User: The target is a ketosteroid isomerase-like protein.

Target sequence: MSATPATSATSFTVPFDPERPDLTADTDIQNEIFIQVFNSGDGELFNRLYLDDSISNFSGEPLTGAARLAFFKEFLASKPTLEARVTHSYVAGDVALIGVEYAIDSTGPDGEPVRLEGVCTDVLRKTEDGRWLMAIDRPVAATGLVADQ

Starting nanobody, numbered sequentially: QVQLVESGGGVVQTGDSLMLSCTVSGHTFSSYVMGWFRQTPRKQREFVAAISGSGAITIYGNSVKGRFTVSRDNAKNMVYLRMNSLKPEDTAVYFCAVLGFFALFGREASPYSYWGQGTQVTVSS

Folding the sequences together gives this model.
């Protein structure tokens, strides 16, 4: 058995069940789980933080299903690094709306460092079995907004 | 270094189809997001299409959606743009580009690209 998969799972600061993840309604725990799974580079695990019927809208076109999984796998395979801070959070019953400021560090085609900063609006939904998962996320890059910040 | 060579441009009539090709030299082609852009003398460079490294994800500019198809052949280090139902407004120099993955977040989010010399497409009315 390889130590790498077990070490990756056990190196998470906030423990969670990788087969049935729960982001929770606690924004500190939720944010830490999201960041550490993103930073693991595991696109399939990251996709499990999302509801099956969830929508990700990065480019103005919604990504769902197999296309979203393919996006996450291709993106996270390059091992980008996420930093994120929750700016506001509202919970109404089984629905949460979360504001996030984020920065992603990655590498460009020549191996040089690149950085994307922005804001994301996240909508989480509580499942019947009580787990909180991502229902909608809408990251908007702030590169066009840098002059206004 | 990465070198890109576009080909397949020419003069065609309204309603015609045309396929552009781009040969990309360099190691790691299959991991690159590839894009097509076009430039007219009067306008800023316009995004046309992008395709992820595996080819599983494509995005299109609104003016070409439904008419153009981007594809790639990773074994040949080539990316293609099939242009159907061409209009005079499609007249431009077309550029192939290597983009960072952030281009799939929308073209305004891409801090990075390499460009070819371009190939002219002229659509006669």
């Amino acid at each position: 058995m390889s130590a790498t998969p077990a070490t990756s799972a056990t190196s998470f600061t906030v423990p969670f069940d990788p087969e049935r993840p729960d982001l929770t309604a606690d924004t500190d725990i939720q944010n830490e789980i999201f960041i550490q799974v993103f930073n693991s580079g595991d696109g399939e695990l990251f996709n499990r933080l999302y509801l099956d019927d969830s929508i990700s809208n990065f480019s103005g076109e919604p990504l769902t299903g197999a296309a979203r999984l393919a996006f996450f796998k291709e993106f996270l395979a390059s091992k980008p690094t996420l930093e994120a801070r929750v700016t506001h959070s509202y919970v109404a019953g089984d629905v949460a709306l979360i504001g996030v400021e984020y920065a992603i560090d990655s590498t460009g085609p020549d191996g040089e460092p690149v950085r994307l900063e922005g804001v994301c609006t996240d909508v989480l939904r509580k499942t019947e079995d009580g787990r909180w998962l991502m229902a909608i996320d809408r990251p908007v890059a702030a590169t066009g907004l840098v002059a206004d910040q | 270094q990465v070198q890109l060579v576009e080909s397949g441009g020419g003069v065609v009539q309204t309603g015609d189809s045309l396929m552009l090709s781009c040969t990309v030299s360099g190691h790691t082609f299959s991991s690159y997001v590839m894009g097509w852009f076009r430039q007219t003398p009067r306008k800023q460079r316009e995004f046309v299409a992008a395709i992820s490294g595996s080819g599983a994800i494509t995005i299109y500019g609104n003016s070409v959606k439904g008419r153009f198809t981007v594809s790639r052949d990773n074994a040949k280090n080539m990316v293609y743009l099939r242009m159907n139902s061409l209009k005079p407004e499609d007249t431009a120099v077309y550029f192939c580009a290597v983009l960072g993955f952030f281009a799939l977040f929308g073209r305004e989010a891409s801090p990075y690209s390499y460009w070819g010399q371009g190939t002219q497409v002229t659509v006669s009315s």

Reply: The structures and binding effects are computed rather than measured, so they may be mistaken.

User: What do S110→E and S113→A in the binder's CDR3 do?

Reply: The design ranks lower. Neither serine has a steady contact, and their replacements only graze target P109, V114 and D110. Binder Y114 stops packing against target D110, which may explain the drop.

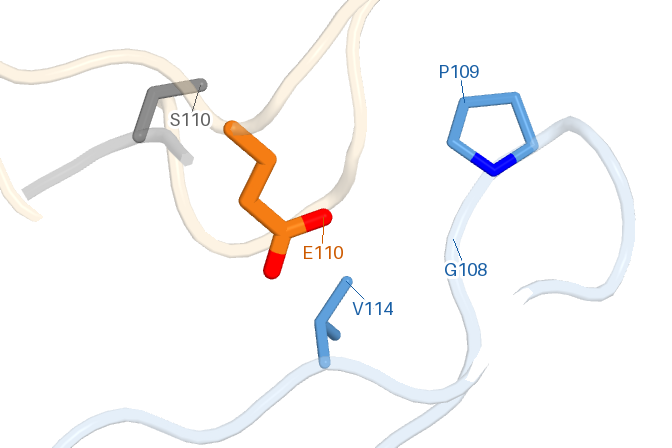
S110→E near target G108, P109 and V114, with the old side chain gray, the new orange and the target blue. In every panel, a dashed line is a polar contact in that particular model; the text follows the consensus of the predictions, so the two can differ.

User: And Y32→D in CDR1 with G106→I in CDR3?

Reply: Predicted binding is far weaker. Originally Y32 brushes target P109, and G106 brushes target F58 and S59. The variant has no reliable pose, so contacts cannot show which substitution is responsible.

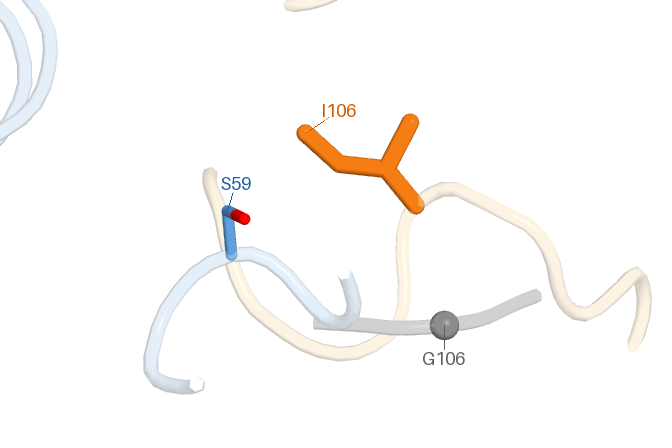
G106→I beside target S59.

User: What about F102→L and F105→A in CDR3?

Reply: They are expected to hurt greatly. The two rings cover a hydrophobic target patch including F58, F71, F75, I104 and L116. The variant cannot be placed confidently, perhaps because so much nonpolar surface disappears at once.

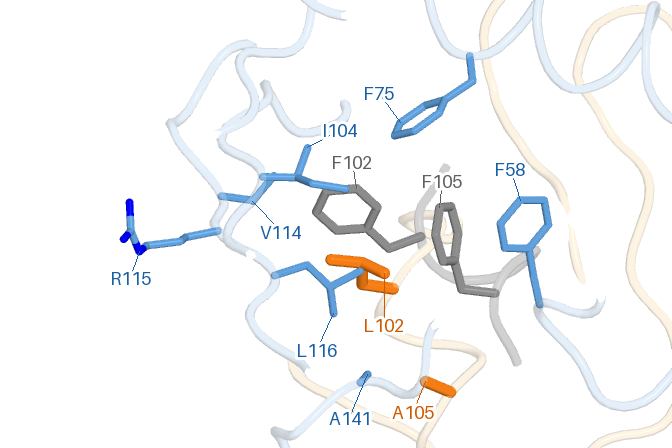
F102→L and F105→A laid onto the earlier pose, near target F58, F75 and L116.

User: How do I59→L, F101→Y and Y114→P fare?

Reply: They rank far lower, with no dependable pose. In the starting design, I59 grazes target S59, F101 rests on target F71, E74 and F75, and Y114 hydrogen-bonds to target D110. Proline cannot make that bond, though its effect is not isolated.

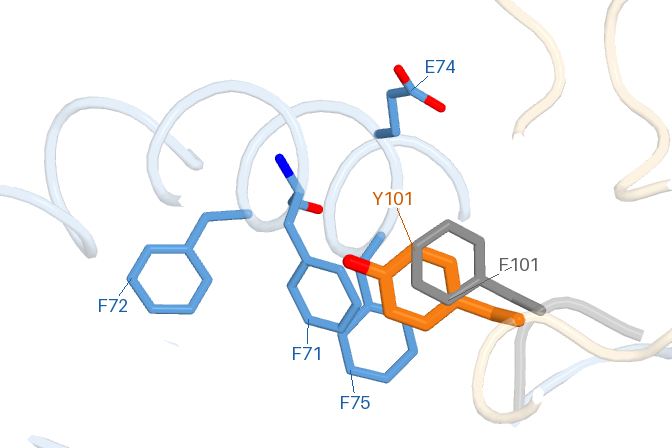
F101→Y laid onto the earlier pose, beside target F71, E74 and F75.

User: And L104→F with A109→G in CDR3?

Reply: Predicted binding is much weaker, so the start remains the working design. L104 lies against target F71, while A109 has no steady partner. No convincing pose emerges, leaving extra bulk or loop flexibility as guesses.

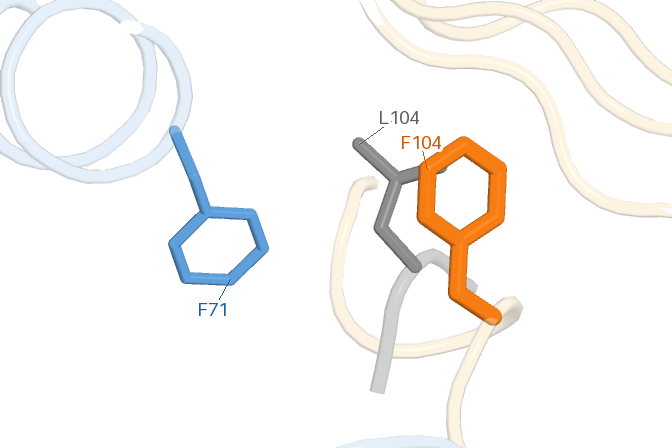
L104→F laid onto the earlier pose, next to target F71.

User: What happens with G100→A and F102→R in CDR3?

Reply: This ranks higher and becomes the working design. A100 packs against target P109, which glycine only skimmed. R102 leaves the phenylalanine's hydrophobic patch to lie against target S78 and hydrogen-bond to T107, polar partners suited to arginine.

The pose shifts too. Binder Y32 gains a hydrogen bond to the target's G108 backbone, while binder S52 loses its bond to target E74 and binder K65 its salt bridge to target E61. Either substitution could drive the gain.

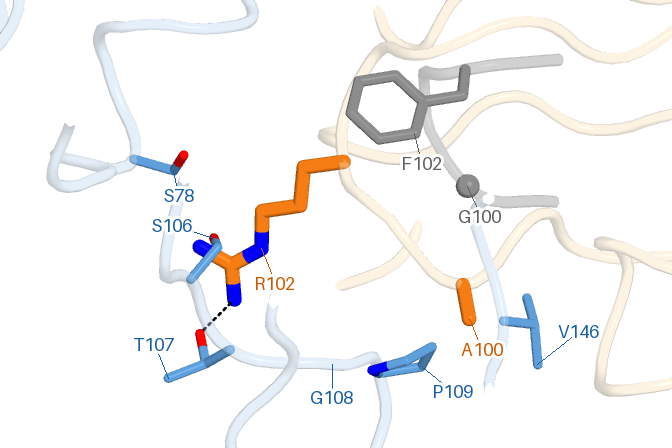
F102→R and G100→A near target S78, T107 and P109, with the old binder laid onto the new pose.

User: What about V33→A, G106→M and S110→E?

Reply: Together they are expected to help, and all are kept. Unlike the glycine, M106 forms a backbone-to-backbone hydrogen bond with target S59, suggesting a change in how CDR3 sits. Binder positions 33 and 110 have no steady contact before or after. In CDR2, S52 and the S54 backbone gain bonds to target E74, although binder A100 eases off target P109.

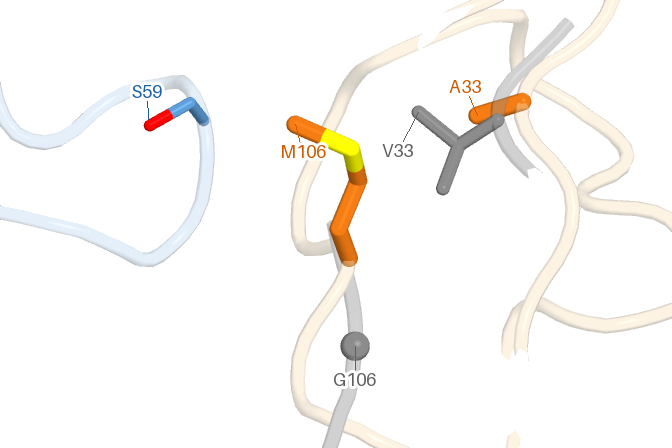
G106→M and V33→A, with target S59.

User: And Y32→F alone?

Reply: Predicted binding is stronger, so it joins the working design. The ring still packs against target G108 and P109, but the hydrogen bonds to the target's T107 and G108 backbone go. Binder R102 now bonds to that T107 backbone and to target S106, and meets target F75. Removing the hydroxyl may free this loop for the arginine.

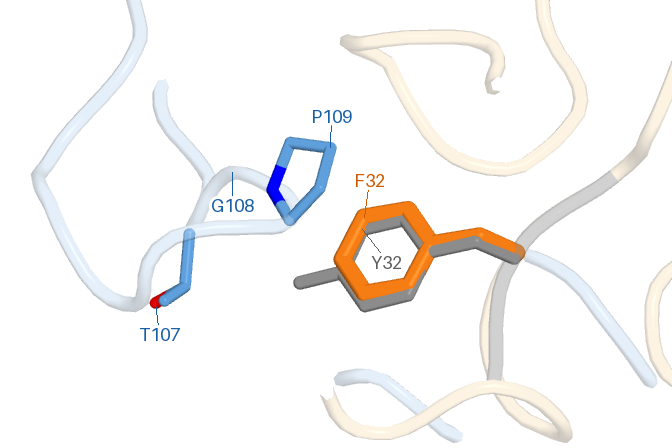
Y32→F beside target T107, G108 and P109.

User: How about A103→T and P111→M in CDR3?

Reply: The pair ranks higher and is carried forward. Position 103 keeps target F71 and trades F75 for E74. Where proline had no steady contact, M111 reaches target L116 and G144, plausibly extending the hydrophobic interface. Binder F101 also gains packing against target I104 and S106, while binder R102 loses its bond to target S106.

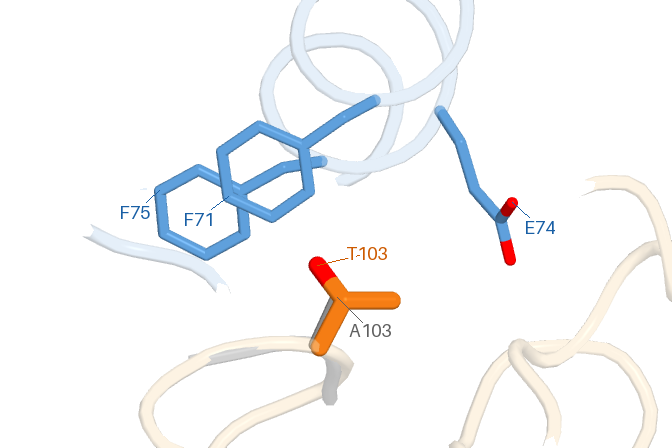
A103→T beside target F71, E74 and F75.

User: What do A100→D and L104→Y do?

Reply: They are expected to hurt badly. Like the alanine, D100 only grazes the target loop around P109, leaving its charge without an evident partner. Y104 keeps target F58 and F75 but exchanges F71 for I104 and L116. Placing polar groups in these largely nonpolar surroundings may be costly.

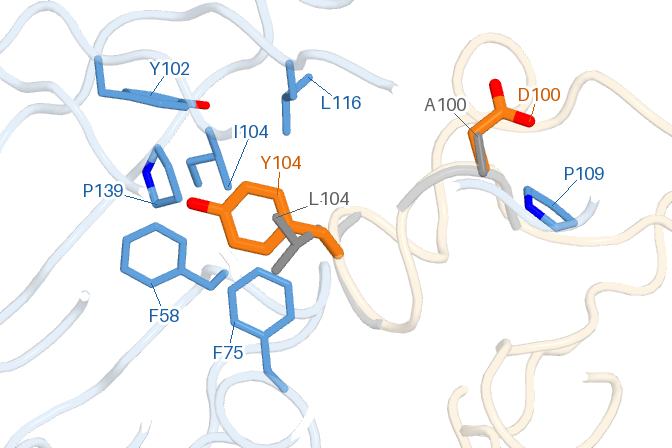
L104→Y and A100→D among target F58, F75, I104, P109 and L116.

User: And a round with S54→T and F101→L?

Reply: Predicted binding is about the same, and the working design stays. T54 retains serine's hydrogen bonds to target E74 and adds packing there. L101 keeps target I104, S106, V114 and L116, swapping R115 for F75, so an aromatic ring seems unnecessary here.

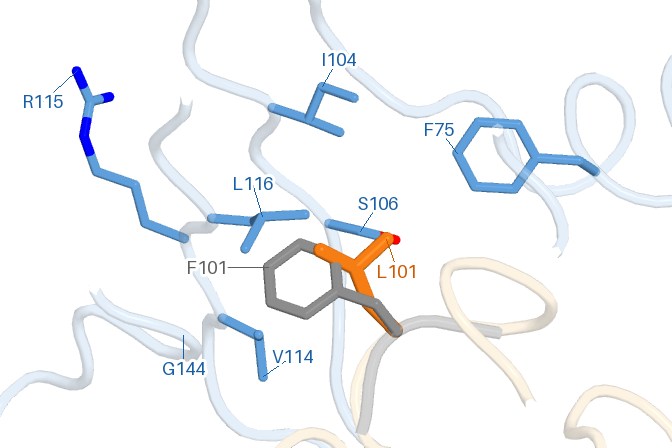
F101→L among target F75, I104, S106, V114 and L116.

User: What about F101→Y with L104→Y?

Reply: That ranks far lower. Y101 loses target I104, S106 and R115, Y104 trades target F71 for L116, and binder R102 comes off target F75. Both rounds containing Y104 fare poorly, suggesting that it fits this patch badly, though it is never changed alone.

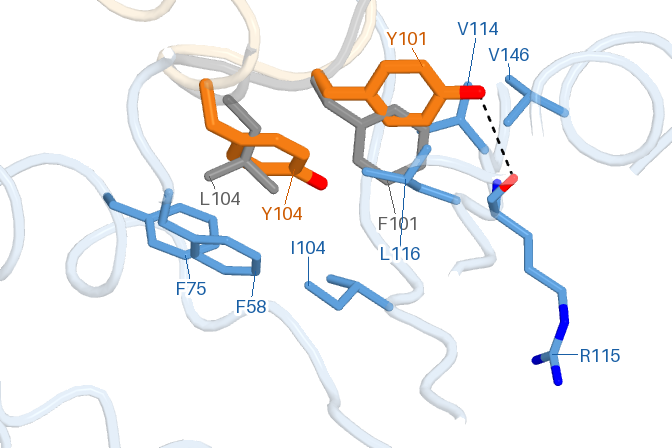
F101→Y and L104→Y near target F58, F75, V114 and L116.

User: How do F29→L in CDR1 and G53→K in CDR2 fare?

Reply: Predicted binding is weaker. Position 29 has no steady target contact either way. K53 keeps glycine's backbone bond to target E74 and adds packing and another hydrogen bond there. The contacts do not explain the decline.

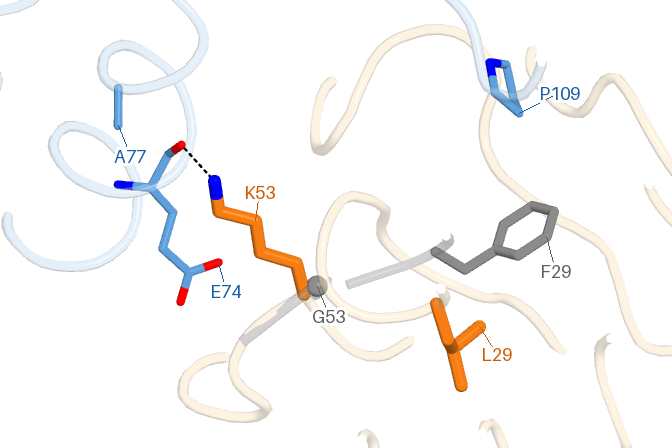
G53→K and F29→L, with target E74, A77 and P109.

User: And F29→A, F101→L and F105→D?

Reply: These are expected to hurt severely. D105 keeps the backbone bonds to target F58 and S59 but loses the ring's packing against target F58, L116, P139, V140 and A141. L101 loses target I104 and R115, and position 29 still has no steady partner. Since L101 is tolerated in an earlier round, the charge replacing F105 is the likelier cause, although A29 may contribute.

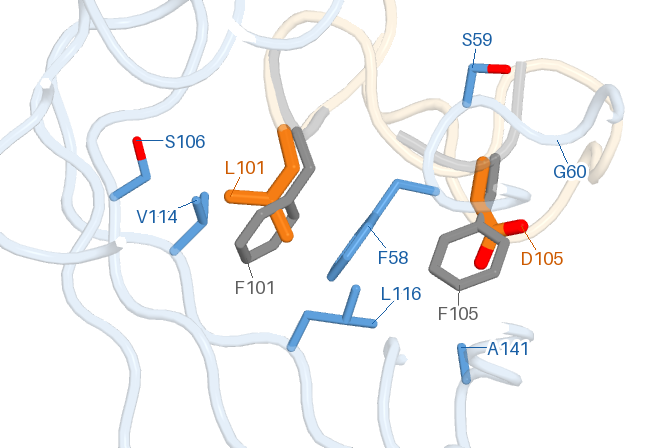
F101→L and F105→D near target F58, S59, V114, L116 and A141.

User: What happens with F101→T and S113→D?

Reply: The design ranks about level, and neither is kept. Of the phenylalanine's partners, T101 retains only target L116, while D113 loses serine's faint touch on target P109. Binder T103 gains target F75, which may partly compensate.

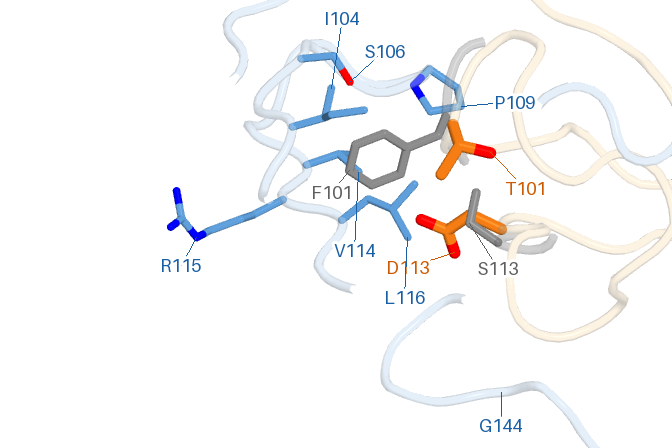
F101→T and S113→D near target I104, P109, V114 and L116.

User: And L104→M with R107→I?

Reply: Predicted binding is essentially unchanged, so the working design stands. Flexible M104 keeps target F58 and F75, loses F71, and adds Y102, I104, L116 and P139. I107 merely rests on target G60, giving up arginine's bond to that backbone and its salt bridge to target E61. Gains and losses may cancel.

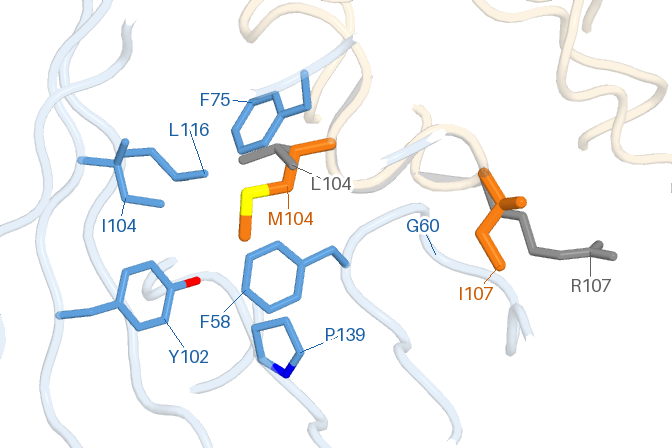
L104→M and R107→I among target F58, G60, F75, Y102 and P139.

User: Which design is best overall?

Reply: The one carrying Y32→F, V33→A, G100→A, F102→R, A103→T, G106→M, S110→E and P111→M. It ranks far higher than the start, with a confidently predicted interface.

Its sequence: QVQLVESGGGVVQTGDSLMLSCTVSGHTFSSFAMGWFRQTPRKQREFVAAISGSGAITIYGNSVKGRFTVSRDNAKNMVYLRMNSLKPEDTAVYFCAVLAFRTLFMREAEMYSYWGQGTQVTVSS

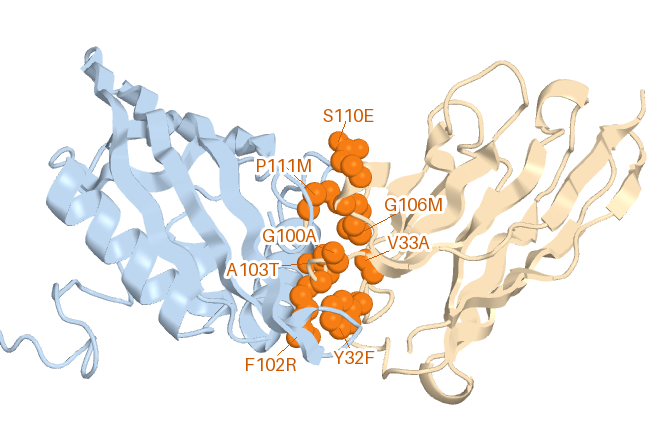
The whole final complex, with the target pale blue, the binder pale orange and the changed side chains as orange spheres.

User: What does this target want from a binder?

Reply: The predictions favor a CDR3 that covers the target's hydrophobic surface around F58, F71, F75 and L116, using phenylalanine at 105, leucine or possibly methionine at 104, and methionine at 111. Binder position 101 appears more forgiving, accepting leucine or threonine in some combinations.

Around that core, they favor polar links: binder R102 to target T107, binder R107 to target E61, the binder's 105–106 backbone to target S59, and small hydroxyl side chains at binder 52 and 54 to target E74. Rings at binder 32 and 114 suit the target's P109 loop, with phenylalanine preferred over tyrosine at 32.

They argue against aspartate at binder 32, 100 or 105, alanine at 105, tyrosine at 101, aromatic rings at 104 and proline at 114, though each of these warnings comes from substitutions made in combination.